# Shaping a minibinder's interface with SarZ

The target was the HTH-type transcriptional regulator SarZ: MTNTTAPDKSLSATKVSNVDLQLCFALYSASLSMTKTYKPLLSKLKLTYPQYLVLLVLWEKDGMTVNSISERLFSDSGTLTPLLKRLEKLGMIQRQRAREDERKVIITLTEAGRLLQTESTNVHSQIACSTGCTITELQALNNQLIMLRTNLIKNLNTV

The starting design was a 64-residue minibinder: QETLEEVFEEIMRELEEKKEEAGDDEDEIHEIEEAMMMAYLFYKYFGNKEFLKQFREFVKQVFQ

Structure prediction before any mutation:
């Protein structure tokens, strides 16, 4: 029985195919390709990709605080605030102080922001076609990616 | 008959050109700089010419 040996020291200098490097490239290239695929579709809506992600969150649950949105997007409120101001100028959202706590800023969709959700269905359809995957394949991939992200974030927070 | 080093140098030259063409587009510049770091990592630690040629084609397609 080998209980605590360090099996990871067997890597040789000539080994050129590592699953971790292949995964690193796959994640990087898939992410960049996805962003580039969204860009022309979102440009027709006059949205950047980060602005679109904010709208996706609000279409799922309207009336959120800036902090709640940032948590959902794995971002911070300092990064989100200028982006939200631009969405407000575009007429897609309203920013209002909370009645019970004037320090909290509540983000709500305007009528134009709600109507834009109809166009997101077209964006999703065109993206889904671009993947060449079935819905079942996309769901399975998404579940594995969420599991990977959760594990990696947990390890970053281990002190 | 390209060497691994010649493939890497072509990738970097193309990315430098795209970086200059990006002007003040901060998102595009950031994407290009990440591609440069990825190219270096794959060149140094993976060392596979065919893989790096695949990366070169990817770069050409995504940064047109």
């Amino acid at each position: 029985m080998t209980n605590t040996t360090a099996p990871d020291k067997s890597l040789s200098a000539t080994k050129v195919s590592n699953v971790d490097l292949q995964l690193c490239f796959a994640l990087y290239s898939a992410s960049l390709s996805m962003t580039k695929t969204y860009k022309p579709l979102l440009s027709k809506l006059k949205l950047t990709y980060p602005q679109y992600l904010v709208l996706l969150v609000l279409w799922e649950k309207d009336g959120m605080t800036v902090n709640s949105i940032s948590e959902r997007l794995f971002s911070d409120s300092g990064t989100l605030t200028p982006l939200l101001k631009r969405l407000e100028k575009l007429g897609m959202i309203q920013r209002q102080r909370a009645r019970e706590d004037e320090r909290k800023v509540i983000i709500t969709l305007t009528e134009a922001g709600r109507l834009l959700q109809t166009e997101s269905t077209n964006v999703h359809s065109q993206i889904a076609c671009s993947t060449g995957c079935t819905i079942t394949e996309l769901q399975a991939l998404n579940n594995q990616l969420i599991m990977l992200r959760t594990n990696l974030i947990k390890n970053l927070n281990t002190v | 008959q390209e060497t691994l080093e010649e493939v890497f140098e072509e990738i970097m030259r193309e990315l430098e050109e795209k970086k200059e063409e990006a002007g003040d587009d901060e998102d595009e510049i950031h994407e290009i700089e990440e591609a440069m770091m990825m190219a270096y990592l794959f060149y140094k630690y993976f060392g596979n010419k065919e893989f790096l040629k695949q990366f070169r084609e990817f770069v050409k397609q995504v940064f047109q």

The site centered on a SarZ helix carrying L21, F25, Y28, S29, L32 and K36. From binder helix 2, F46 lay against the target's L21, F42 against F25, M38 against Y28 and E31 against L32, while E28 and E31 formed salt bridges with K36. From helix 3, F51, F55 and F58 gathered around the target's F25, and V62 and F63 covered L32 and K36.

All structures and binding changes here came from a model's predictions for each variant, not from measurements.

## The aromatic core

The first candidate combined A35M, F46Y, F55Y and F63M, and was predicted to bind worse than the start. The binder's A35 had only grazed SarZ's Y28, while the three phenylalanines had covered L21, F25, Y28, L32 and K36. The variant could not be placed reliably, so no single swap could be blamed.

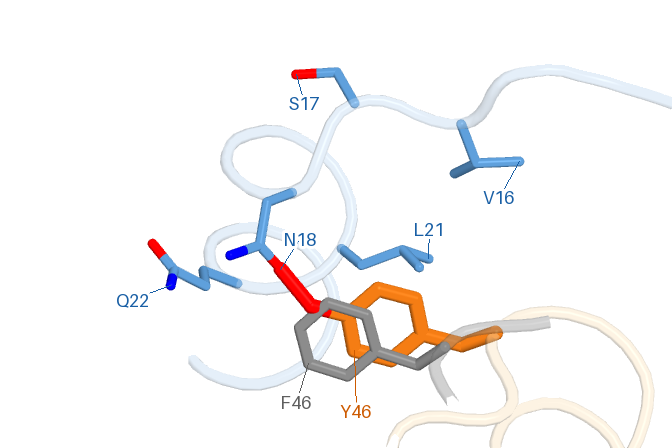
F46Y near SarZ's V16, L21 and Q22, with the old side chain gray, the new one orange and target residues blue. Here and below, any dashes link polar atoms that lie close in one sampled model; the text follows the consensus of the predictions, so the two can differ.

Next to the starting design, the E31D and F55W candidate bound worse in the model. It too lacked a dependable pose. The shorter aspartate may have fallen short of the target's L32 and K36, or tryptophan may have crowded F25 and Y28.

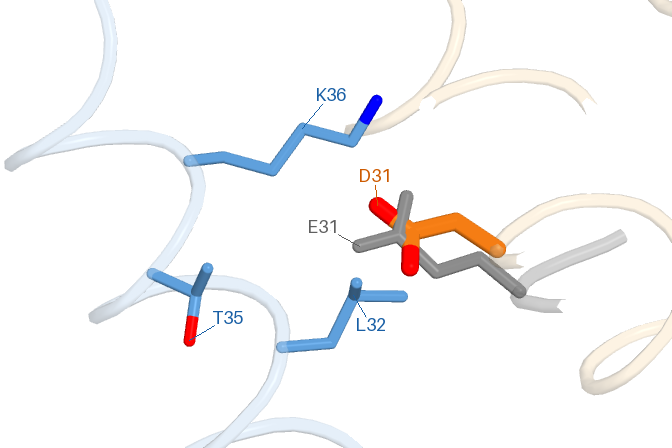
E31D beside SarZ's L32, T35 and K36.

## Helix 2 and its neighbors

Applied to the starting design, D27E with Q54R was predicted to favor binding. D27 had made no lasting contact, whereas E27 rested on SarZ's T48 and hydrogen-bonded to the backbone of Y49. Binder position 54 had no stable partner before or after. Glutamate's extra reach offered a plausible explanation, though it was not tested alone. Both swaps were kept.

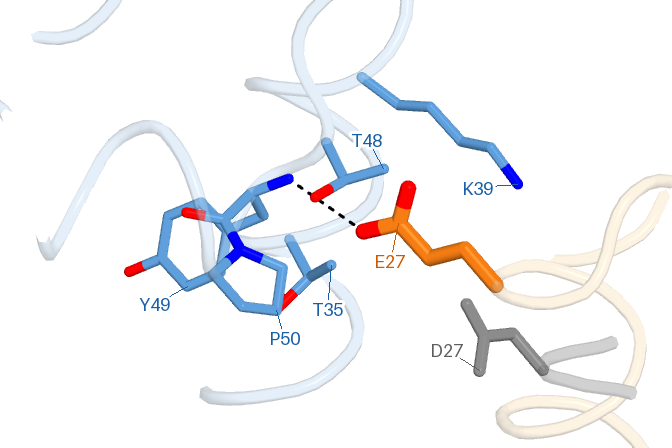
D27E near SarZ's K39, T48 and Y49.

With M38Q and F51M installed, the binder was expected to roughly match the best design so far. Q38 lay against the target's Y28 as methionine had, and M51 retained F25 while also touching L21 and Q22. The wider contact brought no clear benefit, and the pair was set aside.

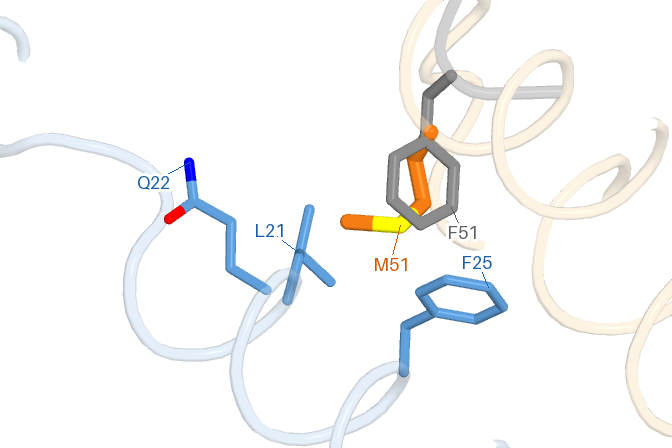
F51M beside SarZ's L21, Q22 and F25.

E31L produced tighter predicted binding than the best design so far. The glutamate had touched SarZ's L32 and paired with K36; leucine gave up that salt bridge and sat against L32 and T35. A nonpolar side chain apparently suited this patch better. Nearby, the target's K39 switched its salt bridge from the binder's E28 to E27 while settling against E28, and the binder's F63 lost touch with K36. E31L was carried forward.

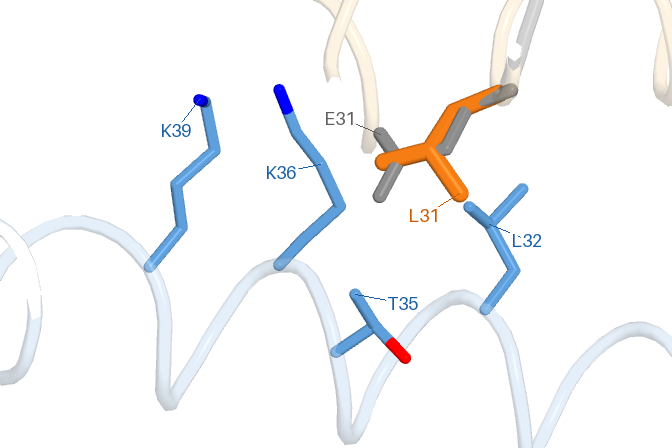
E31L among SarZ's L32, T35, K36 and K39.

The E34G candidate was predicted to bind worse. Both residues only brushed the target's Y28, so contacts did not explain the decline. Glycine's flexibility may have destabilized helix 2.

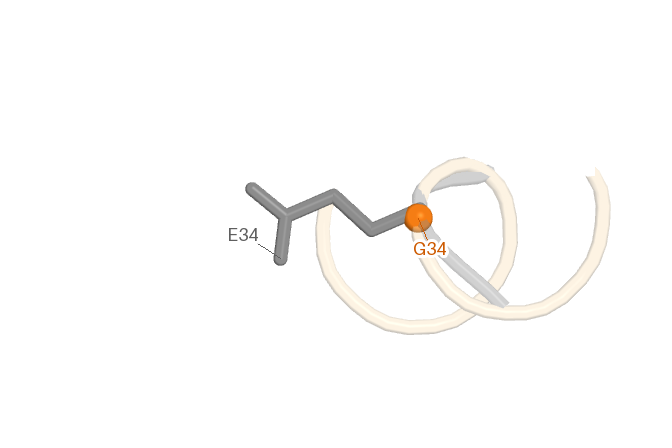
E34G, with the old binder laid onto the new pose and no target residue close enough to draw.

Next to the best design so far, a candidate with E34D, M38Q, Y45T and V59T bound better in the model. D34 still skimmed SarZ's Y28, Q38 preserved the contact with that ring, and binder positions 45 and 59 had no consistent target contact either way. Nothing in these contacts accounted for the gain. All four swaps were adopted.

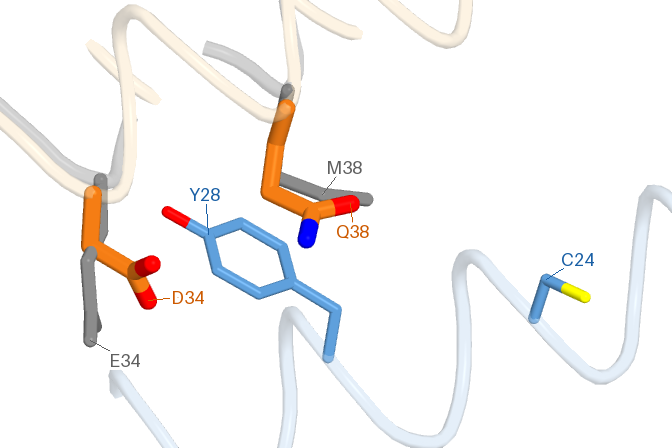
M38Q and E34D near SarZ's C24 and Y28.

## The interface margins

Applied together, E28K, Q38N, F46I and F51L strongly disfavored predicted binding. The binder's E28 had paired with the target's K36 and lain against K39, so lysine there may have been repelled. The other swaps shrank side chains that had met SarZ's Y28, V16, L21 and F25. Without a trustworthy pose, these possible causes remained unresolved.

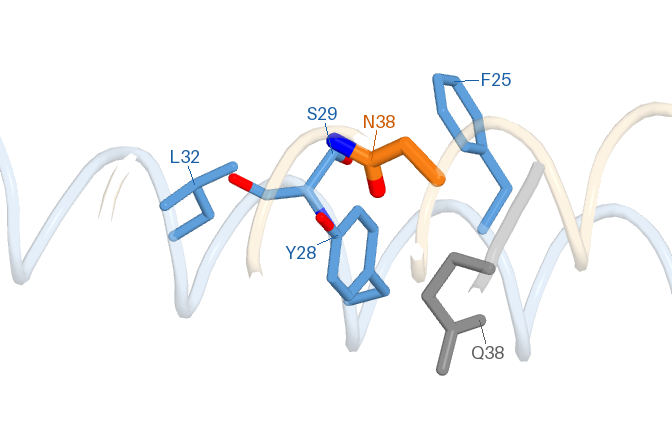
Q38N near SarZ's F25, Y28 and L32, with the variant laid onto the earlier design's pose.

With M37K and N48D installed, the design was predicted to be a superior binder. Neither position 37, in helix 2, nor position 48, in a loop, engaged SarZ steadily before or after. Any benefit was presumably indirect, perhaps through surface charge or the binder's fold. Both swaps joined the best design so far.

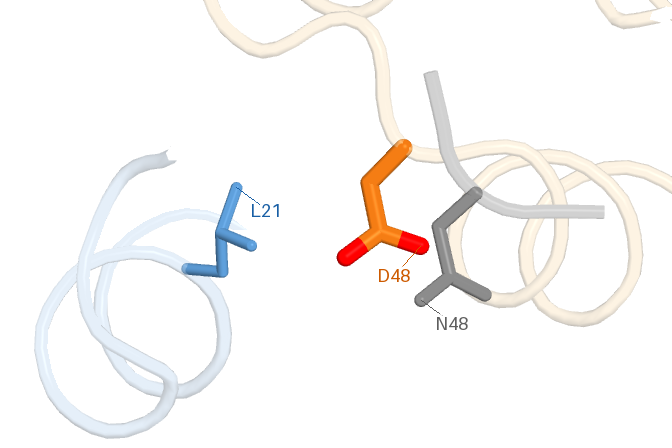
N48D shown with SarZ's L21.

F42Q with F46S produced looser computed binding. F42 had covered the target's C24 and F25, and F46 had covered V16 and L21. Their replacements made only glancing contact, Q42 with L21 and F25 and S46 with L21, and the binder's F58 also came away from F25. Smaller, polar side chains probably left this hydrophobic patch poorly covered.

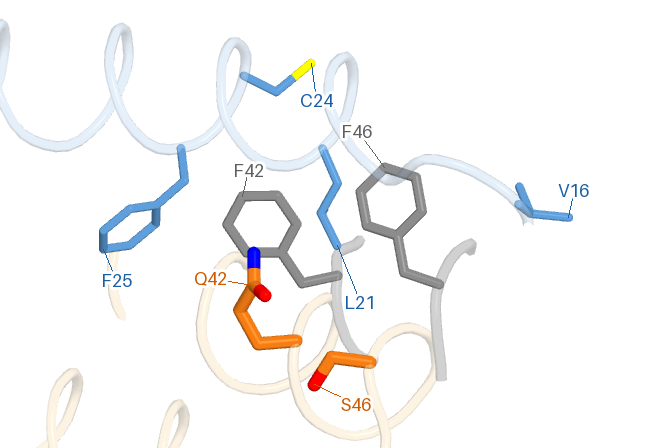
F42Q and F46S beside SarZ's V16, L21, C24 and F25.

The K44M and F63Y candidate was predicted to bind far worse. Binder position 44 remained without a regular partner, but Y63 leaned on the target's K36 where F63 had touched L32. SarZ's K39, which by then paired with the binder's E28 again, shifted to E27. Losing the nonpolar L32 contact may have mattered, although neither swap was isolated.

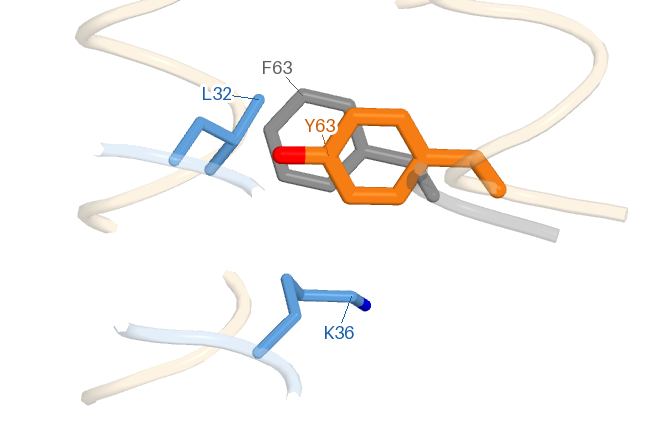
F63Y beside SarZ's L32 and K36.

Next to the best design so far, the E28W and D34W candidate bound far worse in the model. W28 lay against the target's K36 and K39 but could not replace glutamate's salt bridges to them. W34 made fuller contact with SarZ's Y28 than aspartate had. Elsewhere, the binder's E27 traded packing for a salt bridge with K39, and V62 traded packing for a backbone hydrogen bond to K36. Added bulk seemed a poor substitute for complementary charge.

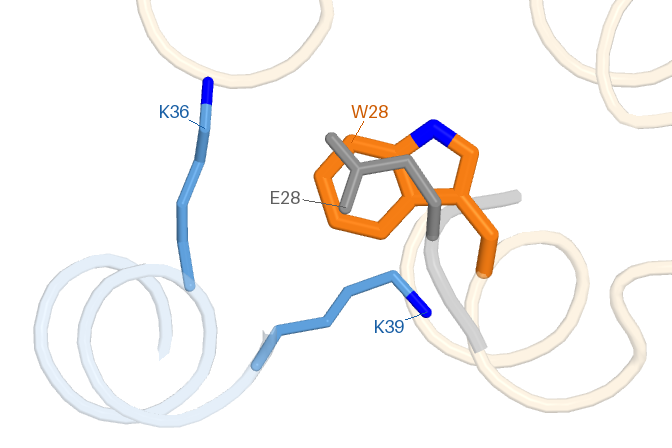
E28W beside SarZ's K36 and K39.

## Helix 3 and the adjoining hydrophobic patch

Applied to the best design so far, V62I was roughly neutral for predicted binding. Isoleucine kept valine's contacts with SarZ's L32 and K36, adding S33 and a backbone hydrogen bond to K36. The extra carbon apparently fitted without helping, so valine stayed.

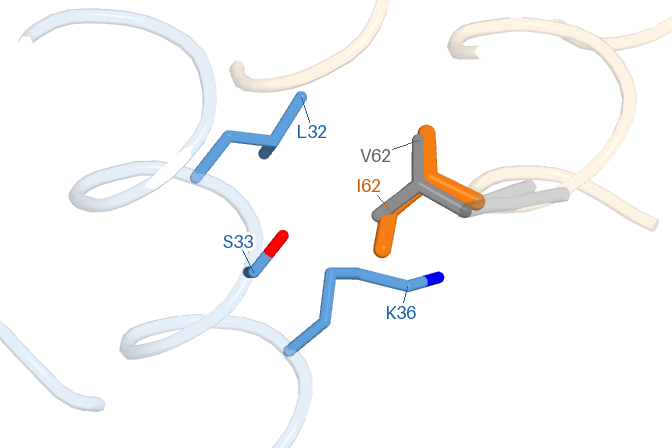
V62I beside SarZ's L32, S33 and K36.

With F51W and F63G installed, the design was expected to be a far inferior binder. F51 had rested on the target's L21 and F25, and F63 on L32, but the variant yielded no reliable arrangement. Crowding at one end of helix 3, the loss of a side chain at the other, or both could have been responsible.

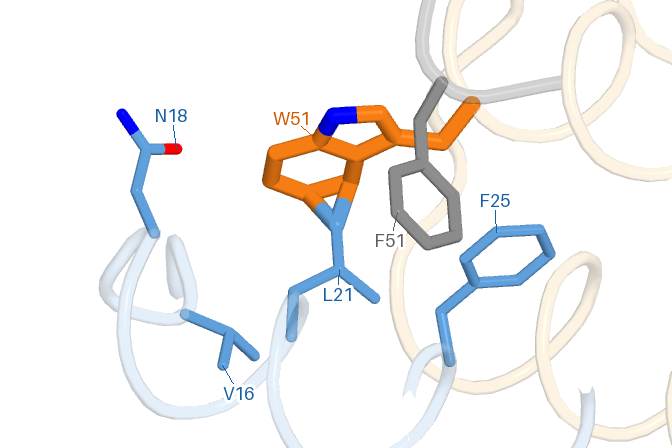
F51W near SarZ's V16, L21 and F25.

F46Y alone produced about equivalent predicted binding. Tyrosine covered SarZ's V16 and L21 just as phenylalanine had, suggesting that the ring did the work and the hydroxyl was tolerated. The swap was not retained.

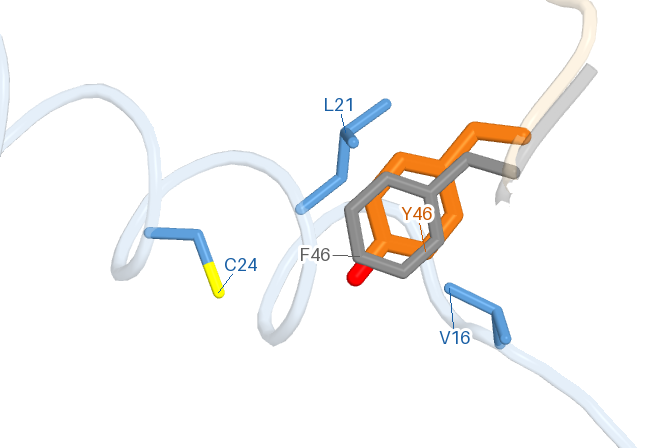
F46Y beside SarZ's V16, L21 and C24.

The F51M and V62A candidate was predicted to bind about as well as the best design so far. M51 kept the target's L21 and F25 and added Q22. A62 lost valine's packing against L32 and K36 but made a backbone hydrogen bond to K36. Both binder positions appeared adaptable, though neither swap was kept.

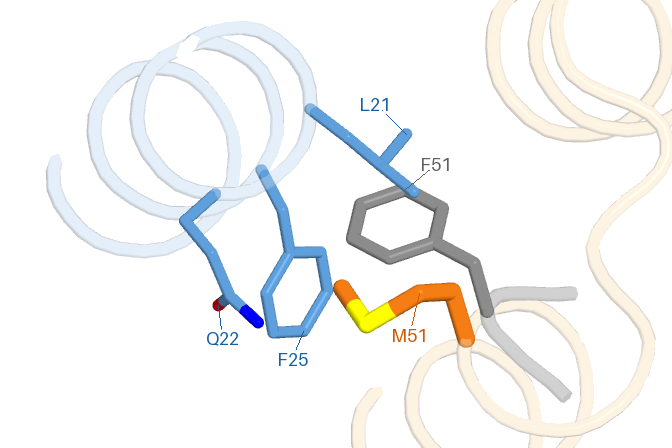
F51M against SarZ's L21, Q22 and F25.

Next to the best design so far, the F58W candidate bound worse in the model. Tryptophan retained SarZ's F25, S29 and L32, reached Y28 and hydrogen-bonded to S33. Backbone hydrogen bonds also appeared from the binder's A35 to Y28 and from V62 to K36. However, the binder's L31 lost the target's L32, so the larger ring may have gained its contacts at the expense of a more useful one.

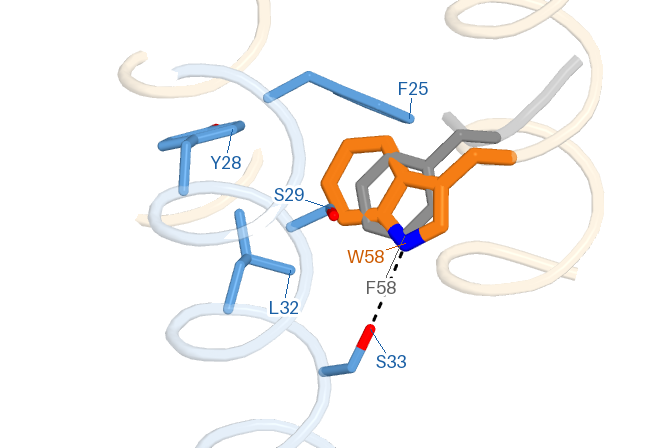
F58W among SarZ's F25, Y28, S29, L32 and S33.

## The whole interface

The best design overall carried D27E, E31L, E34D, M37K, M38Q, Y45T, N48D, Q54R and V59T: QETLEEVFEEIMRELEEKKEEAGDDEEEIHLIEDAMKQAYLFYKTFGDKEFLKRFREFTKQVFQ

It was predicted to bind far better than the start, with a confidently modelled interface.

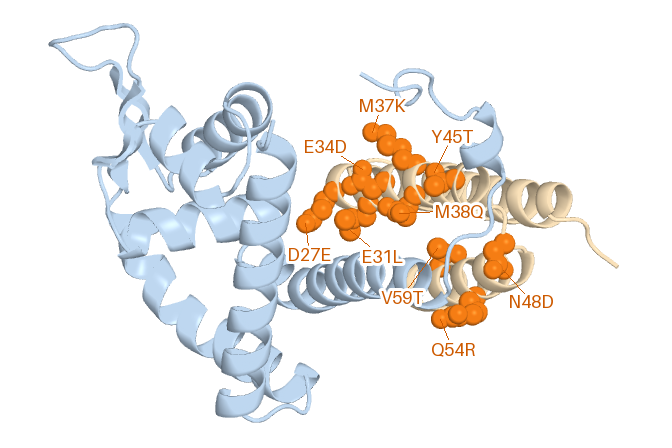
The final complex, with SarZ pale blue, the binder pale orange and side chains that differ from the start as orange spheres.

The predictions favored a hydrophobic binder face bordered by acidic residues. On that face, F42, F46, F51, F55 and F58 covered the SarZ surface from V16 to L32, while L31, V62 and F63 surrounded L32. Leucine at 31 was the only swap to improve predicted binding when tested alone. At the border, the binder's E28 paired with the target's K36 and K39, D25 with K39 and E26 with R86, while E27 reached T48 and the Y49 backbone.

The model tolerated glutamine at binder position 38, tyrosine at 46, methionine at 51, and alanine or isoleucine at 62. It disfavored glycine at 34 and tryptophan at 58, along with combinations that removed the negative charge at 28, put small polar residues at 42 and 46, or replaced F55 or F63. Overall, it favored well-fitting nonpolar side chains and complementary charge over extra bulk.